# Reshaping a nanobody against a Bartonella TusA protein

A cysteine, set in a loop beside a proline, marked one end of an otherwise mostly helical binding site. It belonged to the target, a sulfurtransferase TusA family protein from an unclassified Bartonella, and the binder was a nanobody. All structures and binding effects described here were predicted by computation, not measured.

Target sequence: MAGFLKPIIYDLRGLKCPMPILKTARRLKNLASGDRLTILSDDPLAEQDFKDLCCKYHLKFDYHHRTGHIAFTIIVT

Starting nanobody: QVQLVETGGGLVQAGGSLRLSCVASGGSFIPLYMGWFRQAPGKERDFVAGILFSIGFDYYQDSVKGRFTISRDNAKNTVYLQMNSLKPEDTAVYYCKAIFHERGDPDDFSDVWGRGTLVTVSS

Predicted starting complex, target first:
Amino acid sequence: MAGFLKPIIYDLRGLKCPMPILKTARRLKNLASGDRLTILSDDPLAEQDFKDLCCKYHLKFDYHHRTGHIAFTIIVT
Amino acid sequence: QVQLVETGGGLVQAGGSLRLSCVASGGSFIPLYMGWFRQAPGKERDFVAGILFSIGFDYYQDSVKGRFTISRDNAKNTVYLQMNSLKPEDTAVYYCKAIFHERGDPDDFSDVWGRGTLVTVSS
């Protein structure tokens, strides 16, 4: 069996607060359990905002810093 | 056509409290988001607090967590910012922002800013 899922990439670079968190919350509502959403953002508030959102709704997540942006992955449950 | 009017600013001593109000009018729709931003002299406009209407999620800049609370009036397109334990660093013009989508395209967002209300916190 294949052991990994490909994440859906949602590129929100260039958008400033509150658009990254607003668009992310709306996108998550249209995903099924087990889907992976990777958001790209260069808004300095995005990392903490996404963490707060995920903690509130008990969503698993990870993230990686890249040059000039963050790649934040949320696992829909 | 949507207009935002902020009220409640003023002069207050450090440690005091103020309550800002923002009323959205001129539209027949519910906003997706309303929030507060502030701009101190010589600084860029910074996020303070926001609320995502569809899921009821309120969130805050770290420097105001525990001191400021954003809330909404369930009957109106109105948000409030309760500001407690005010510090001189909180002195700024406070702006309300609302975001809504245009009909016919759920990904076509419009935003509007209010004119701002001045908050001055003296030591």
């Amino acid at each position: 069996m294949a052991g990994f899922l490909k994440p859906i990439i949602y590129d929100l670079r260039g958008l400033k607060c509150p658009m990254p968190i607003l668009k992310t919350a709306r996108r998550l509502k249209n995903l099924a359990s087990g889907d992976r959403l990777t958001i790209l953002s260069d808004d300095p508030l995005a990392e903490q905002d996404f963490k707060d959102l995920c903690c509130k709704y008990h969503l698993k997540f990870d993230y990686h810093h890249r040059t000039g942006h963050i790649a934040f992955t949320i696992i829909v449950t | 056509q949507v207009q935002l009017v902020e009220t409640g600013g003023g002069l207050v001593q450090a440690g005091g409290s103020l309550r800002l109000s923002c009323v959205a009018s001129g539209g027949s729709f519910i906003p997706l988001y309303m929030g507060w931003f502030r701009q101190a002299p010589g600084k860029e406009r910074d996020f303070v607090a926001g609320i995502l209407f569809s899921i009821g999620f309120d969130y805050y800049q770290d420097s105001v967590k525990g001191r400021f609370t954003i809330s909404r009036d369930n009957a109106k397109n109105t948000v409030y910012l309760q500001m407690n334990s005010l510090k001189p660093e909180d002195t700024a013009v406070y702006y309300c922002k609302a975001i809504f989508h245009e009909r016919g395209d759920p990904d076509d967002f419009s935003d509007v800013w209010g004119r701002g209300t001045l908050v001055t916190v003296s030591s």

Residues are numbered sequentially along each chain, not by an antibody scheme. In the starting model, the nanobody's first binding loop, CDR1, touched target Pro18 and Arg26. CDR2 lay against the helices bearing target Ile21 and Leu53, CDR3 reached from target Pro18 to Arg26, and the framework covered the cysteine, Cys17. Each round made one replacement in the template, meaning the best design so far.

## 1. Tyr59 to Asn

Replacing Tyr59 with Asn in CDR2 gave a poorer predicted binder, and the template was kept. The tyrosine had rested against target Ile21 and Asp49. Asparagine hydrogen-bonded to Asp49 but left Ile21, and contacts elsewhere with target Cys17, Pro18 and Arg26 disappeared. Even with a new backbone bond from binder Gly56 to target Lys56, the polar gains apparently did not repay the lost packing.

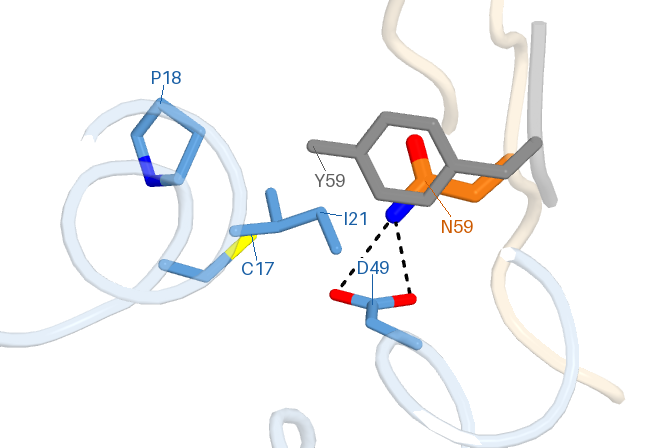
Tyr59 to Asn, with the old side chain in gray, the new one in orange, and target Cys17, Pro18, Ile21 and Asp49 in blue. Each close-up shows one of several predicted models, with close polar atoms joined by dashes; the text follows the consensus of the predictions, so the two can differ.

## 2. Leu32 to Trp

With Leu32 changed to Trp in CDR1, predicted affinity fell sharply. Leucine had lain against target Arg26, whereas the variant could not be placed reliably on the target. The double ring may have been too bulky for this spot.

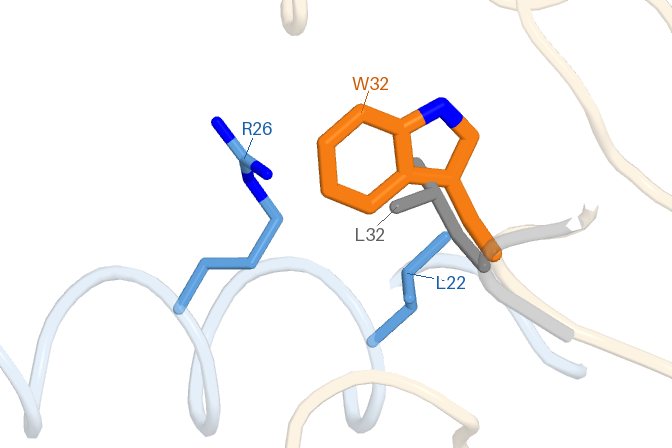
Leu32 to Trp, beside target Leu22 and Arg26.

## 3. Ile55 to Leu

Ile55 to Leu in CDR2 was predicted to be harmless but no improvement, so it was not adopted. The side chain's packing moved from target Tyr57 to Ala25, while the backbone hydrogen bond to Tyr57 survived. Binder Lys97 also left target Pro18. The similarly sized side chain seemed largely to trade one contact for another.

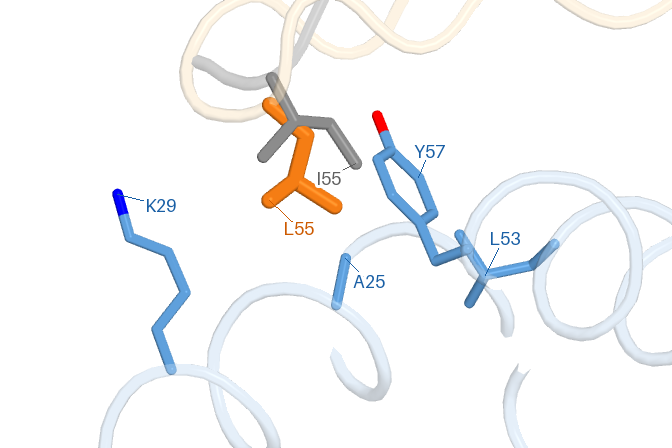
Ile55 to Leu, among target Ala25, Lys29, Leu53 and Tyr57.

## 4. Phe57 to Leu

Changing Phe57 to Leu in CDR2 produced a far poorer predicted binder. The ring had spanned target Ile21, Asp52, Leu53 and Lys56, and without it no dependable binding arrangement emerged. Leucine is also hydrophobic, which suggested that the ring's size and flat shape mattered.

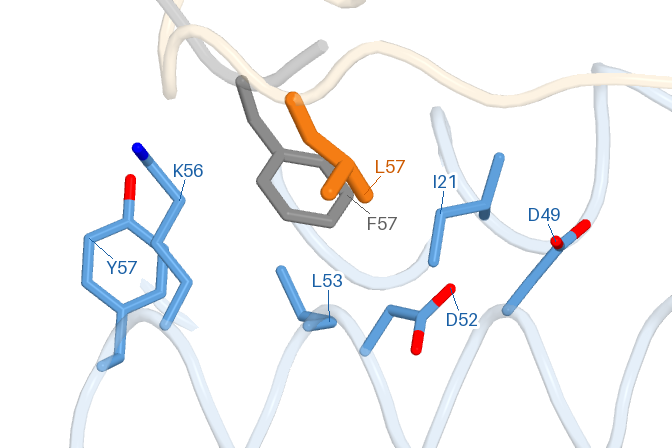
Phe57 to Leu, facing target Ile21, Asp49, Asp52, Leu53, Lys56 and Tyr57.

## 5. Phe57 to Glu

Phe57 to Glu was predicted to be very harmful. The modelled complex was too uncertain to show new contacts. Glutamate could in principle pair with target Lys56, but it removed the ring and would probably have put a negative charge near target Asp52 and the nonpolar Ile21 and Leu53.

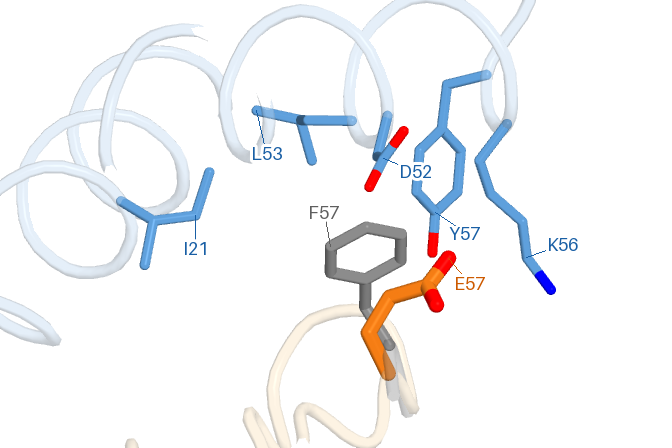
Phe57 to Glu, with target Ile21, Asp52, Leu53, Lys56 and Tyr57.

## 6. Tyr33 to Gln

The variant carrying Tyr33 to Gln in CDR1 was expected to be a much weaker binder. Tyrosine had leaned on target Pro18, and with glutamine the nanobody found no convincing placement. Aromatic faces pack well against proline rings, a fit that a flexible polar chain probably could not reproduce.

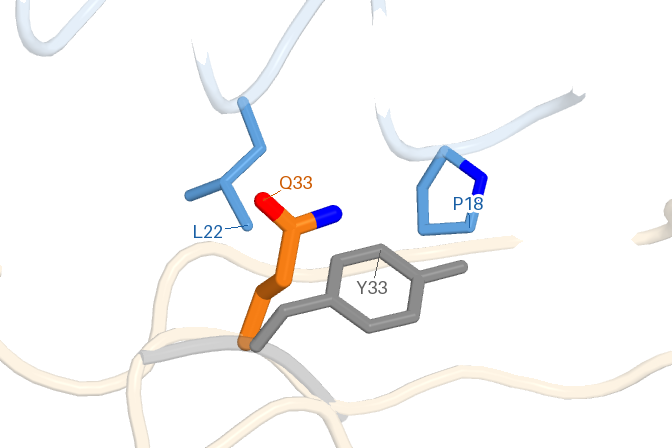
Tyr33 to Gln, laid onto the earlier design's pose, near target Pro18 and Leu22.

## 7. Leu52 to Tyr

Leu52 to Tyr in CDR2 made predicted affinity fall steeply. Leucine had met target Leu22 in a simple hydrophobic pairing, and the variant's position on the target was unresolved. A longer, rigid side chain with a polar tip may not have fitted against this helix.

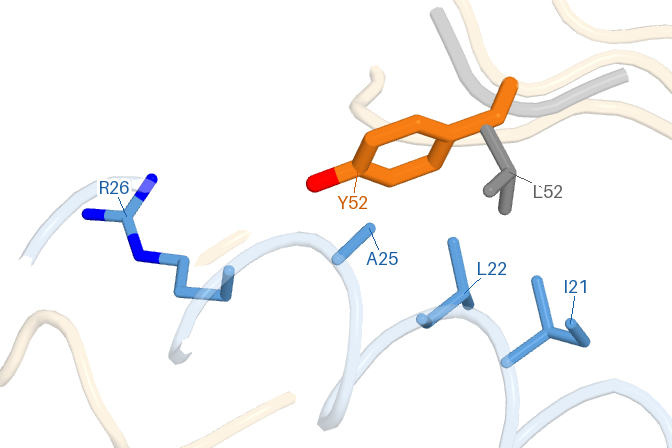
Leu52 to Tyr, alongside target Ile21, Leu22, Ala25 and Arg26.

## 8. Tyr33 to Trp

Replacing Tyr33 with Trp gave a better predicted binder, which became the template. Tryptophan sat against target Pro18 as tyrosine had, while binder Lys97 lost its contact with that proline. The contacts alone did not explain the gain, though the broader ring may have covered the proline more fully.

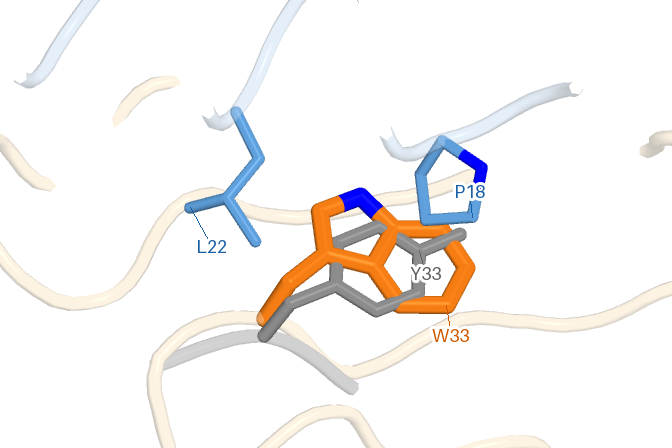
Tyr33 to Trp, next to target Pro18 and Leu22.

## 9. Trp33 to Asn

Trp33 to Asn was predicted to be severely harmful, and tryptophan stayed. Once the ring on target Pro18 was gone, the complex could not be modelled with confidence. As with glutamine, a small amide seemed a poor substitute for an aromatic surface.

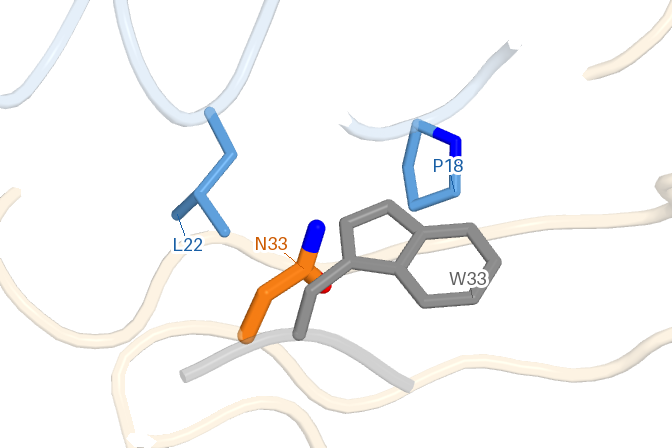
Trp33 to Asn, with target Pro18 and Leu22.

## 10. Ser54 to Gly

Ser54 to Gly in CDR2 left predicted affinity about level and was not carried forward. Serine had only grazed target Lys29, and glycine made no lasting contact, so there was probably little to lose.

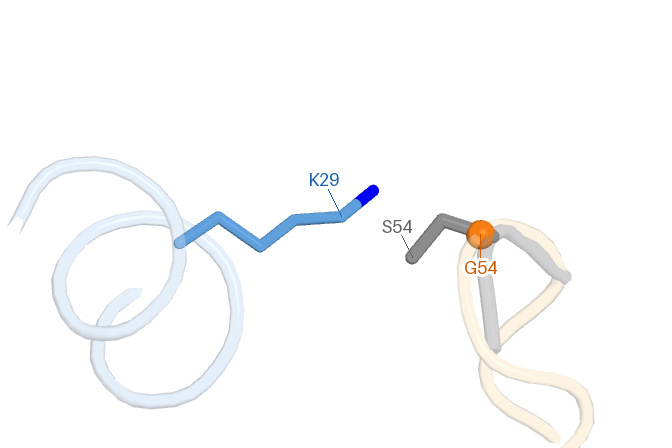
Ser54 to Gly, near target Lys29.

## 11. Ile55 to Trp

With Ile55 changed to Trp, predicted affinity rose, and the template now carried both Trp33 and Trp55. Isoleucine had touched only target Tyr57. Tryptophan kept that packing and the backbone hydrogen bond, spread across target Ala25, Leu28, Lys29 and Leu53, and hydrogen-bonded to the backbone of Ala25. Binder Trp33 also gained contact with target Leu22.

The indole ring apparently bridged the two helices in a way that neither isoleucine nor leucine could. It offered both a wide nonpolar face and an NH group suited to a backbone carbonyl.

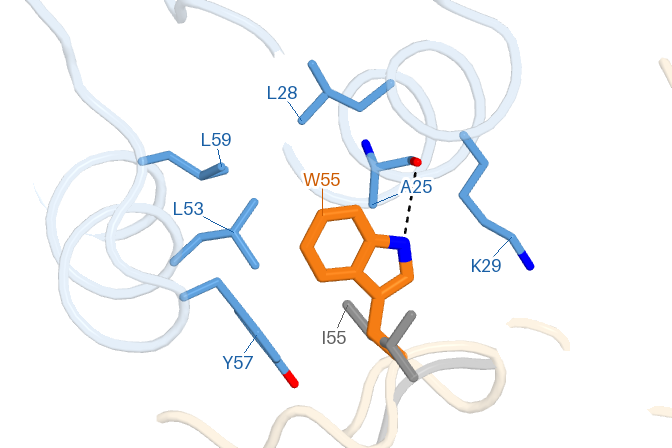
Ile55 to Trp, among target Ala25, Leu28, Lys29, Leu53, Tyr57 and Leu59.

## 12. Ile99 to Val

Ile99 to Val in CDR3 yielded a comparable predicted binder, and the template kept isoleucine. Both side chains nestled against target Pro18, Met19 and Leu22, suggesting that isoleucine's extra carbon added little on this hydrophobic patch.

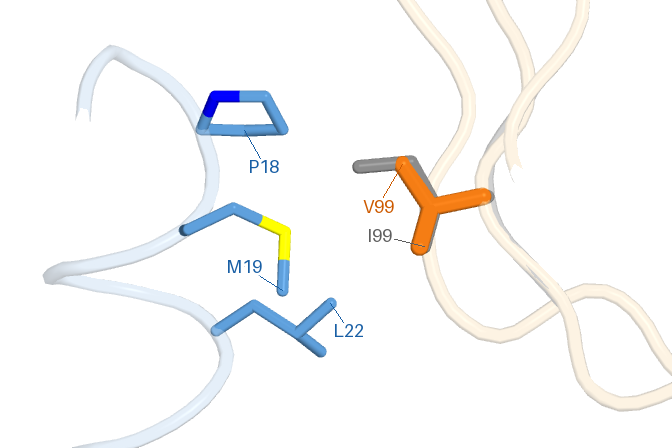
Ile99 to Val, facing target Pro18, Met19 and Leu22.

## 13. Trp33 to Phe

The Trp33 to Phe variant was expected to be a weaker binder and was set aside. Phenylalanine held target Pro18 but missed Leu22. Elsewhere, binder Phe57 lost target Ile21, although binder Leu32 picked up target Arg26. A single ring seemed enough to preserve the binding arrangement, but lacked tryptophan's reach.

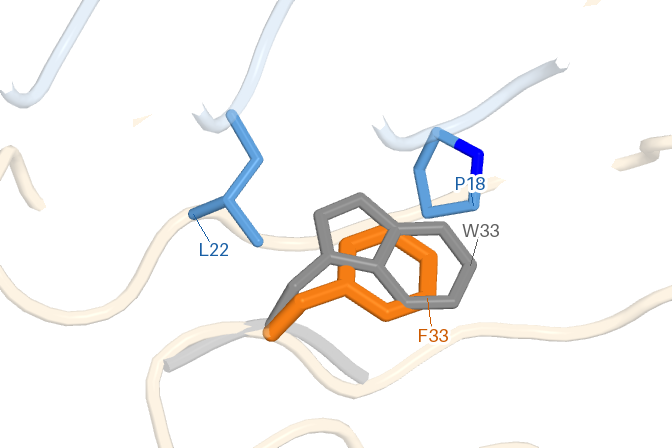
Trp33 to Phe, beside target Pro18 and Leu22.

## 14. Phe109 to Tyr

Phe109 to Tyr in CDR3 was predicted to be neutral, leaving the template unchanged. Either ring lay across target Met19, Lys23 and Arg26, and tyrosine added a hydrogen bond to Arg26. That bond may have done little more than replace bonds to water.

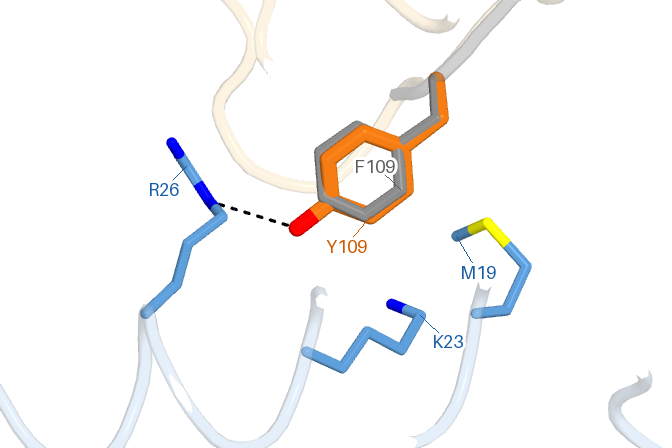
Phe109 to Tyr, with target Met19, Lys23 and Arg26.

## 15. Ser54 to Glu

After Ser54 was changed to Glu, predicted affinity hardly moved, and serine was retained. In place of a glancing touch on target Lys29, glutamate lay against target Arg26 and formed a salt bridge with it. Binder Leu32 also met that arginine. The cost of drawing charged groups out of water and fixing flexible chains may have cancelled the attraction.

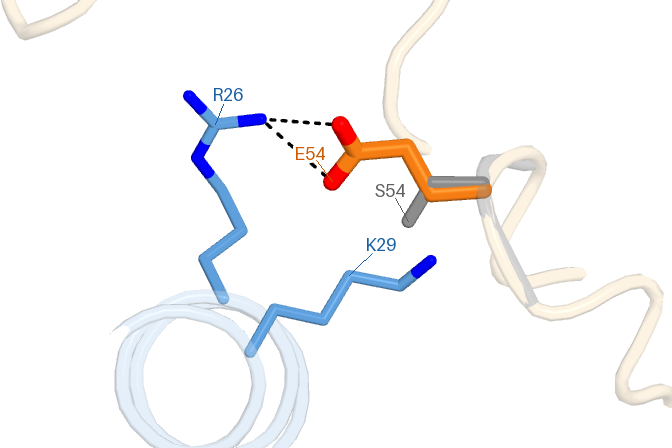
Ser54 to Glu, near target Arg26 and Lys29.

## 16. Trp33 to Tyr

Returning Trp33 to Tyr made a poorer predicted binder, so the template stood. Tyrosine kept target Pro18 but not Leu22, and binder Phe57 lost target Ile21. The same losses had accompanied phenylalanine, pointing to ring size rather than the hydroxyl as the likely cause.

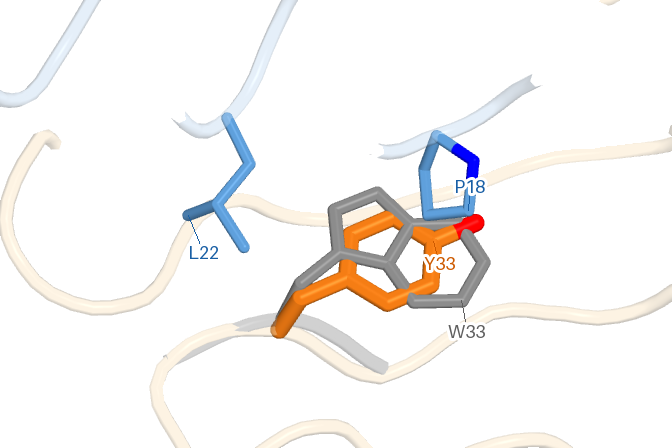
Trp33 to Tyr, alongside target Pro18 and Leu22.

## 17. Phe57 to Gln

Phe57 to Gln caused a large fall in predicted affinity. Glutamine still reached target Asp52, Leu53 and Lys56 but gave up Ile21 and Tyr57. The salt bridge from binder Lys65 to target Asp52 also vanished, as did the packing of binder Phe37 on target Cys17 and binder Leu52 on target Ile21. New contacts from binder Leu32 and Gly56 did not compensate. The ring seemed to help seat the wider interface.

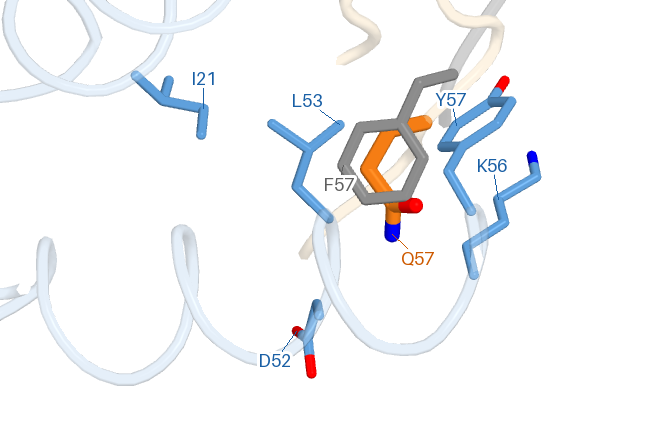
Phe57 to Gln, among target Ile21, Asp52, Leu53, Lys56 and Tyr57.

## 18. Trp33 to Ala

With Trp33 replaced by Ala, the nanobody was expected to be a far weaker binder, and the replacement was dropped. No trustworthy bound structure emerged. A methyl group presumably could not cover target Pro18 and Leu22 as the indole had.

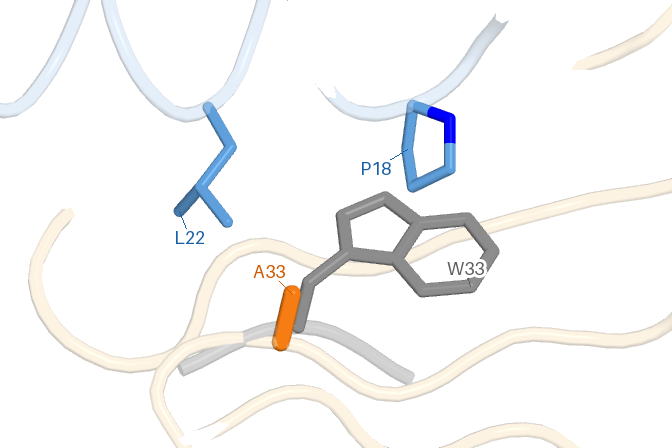
Trp33 to Ala, next to target Pro18 and Leu22.

## The resulting design

The best design was the template from round 11, carrying Tyr33 to Trp and Ile55 to Trp. It was a far better predicted binder than the starting nanobody, and its interface was modelled with confidence.

Final nanobody: QVQLVETGGGLVQAGGSLRLSCVASGGSFIPLWMGWFRQAPGKERDFVAGILFSWGFDYYQDSVKGRFTISRDNAKNTVYLQMNSLKPEDTAVYYCKAIFHERGDPDDFSDVWGRGTLVTVSS

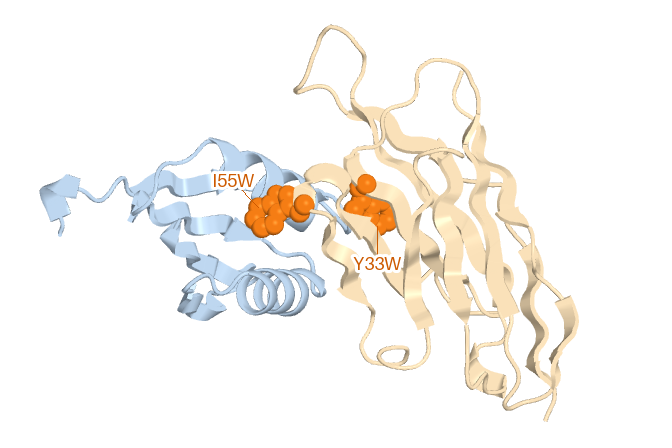
The whole final complex, with the target in pale blue, the binder in pale orange, and the replaced side chains, Trp33 and Trp55, as orange spheres.

## What this target wanted from a binder

The predictions favored large aromatic side chains at binder positions 33, 55 and 57. At 33, over target Pro18 and Leu22, tryptophan did best, single rings did less well, and small or amide side chains fared far worse. At 55, tryptophan reached across both helices and added a hydrogen bond to the target's backbone. At 57, phenylalanine against target Ile21 and Leu53 far outperformed leucine, glutamate and glutamine.

Around this core, the predictions favored leucine over the larger rings tried at binder positions 32 and 52, and tyrosine over asparagine at 59. They allowed isoleucine or valine at 99, phenylalanine or tyrosine at 109, and serine, glycine or glutamate at 54. Binder Phe37 and Phe47 covered target Cys17, binder Lys65 paired with target Asp52, and the backbone of binder Pro106 bonded to target Arg26, but these positions were never varied.

The replacements to avoid, by these predictions, were those that removed an interface ring or put a bulky one in place of either leucine. Extra polar bonds to target Arg26 brought no clear predicted benefit, while broad aromatic cover of the proline and the surface between the helices did.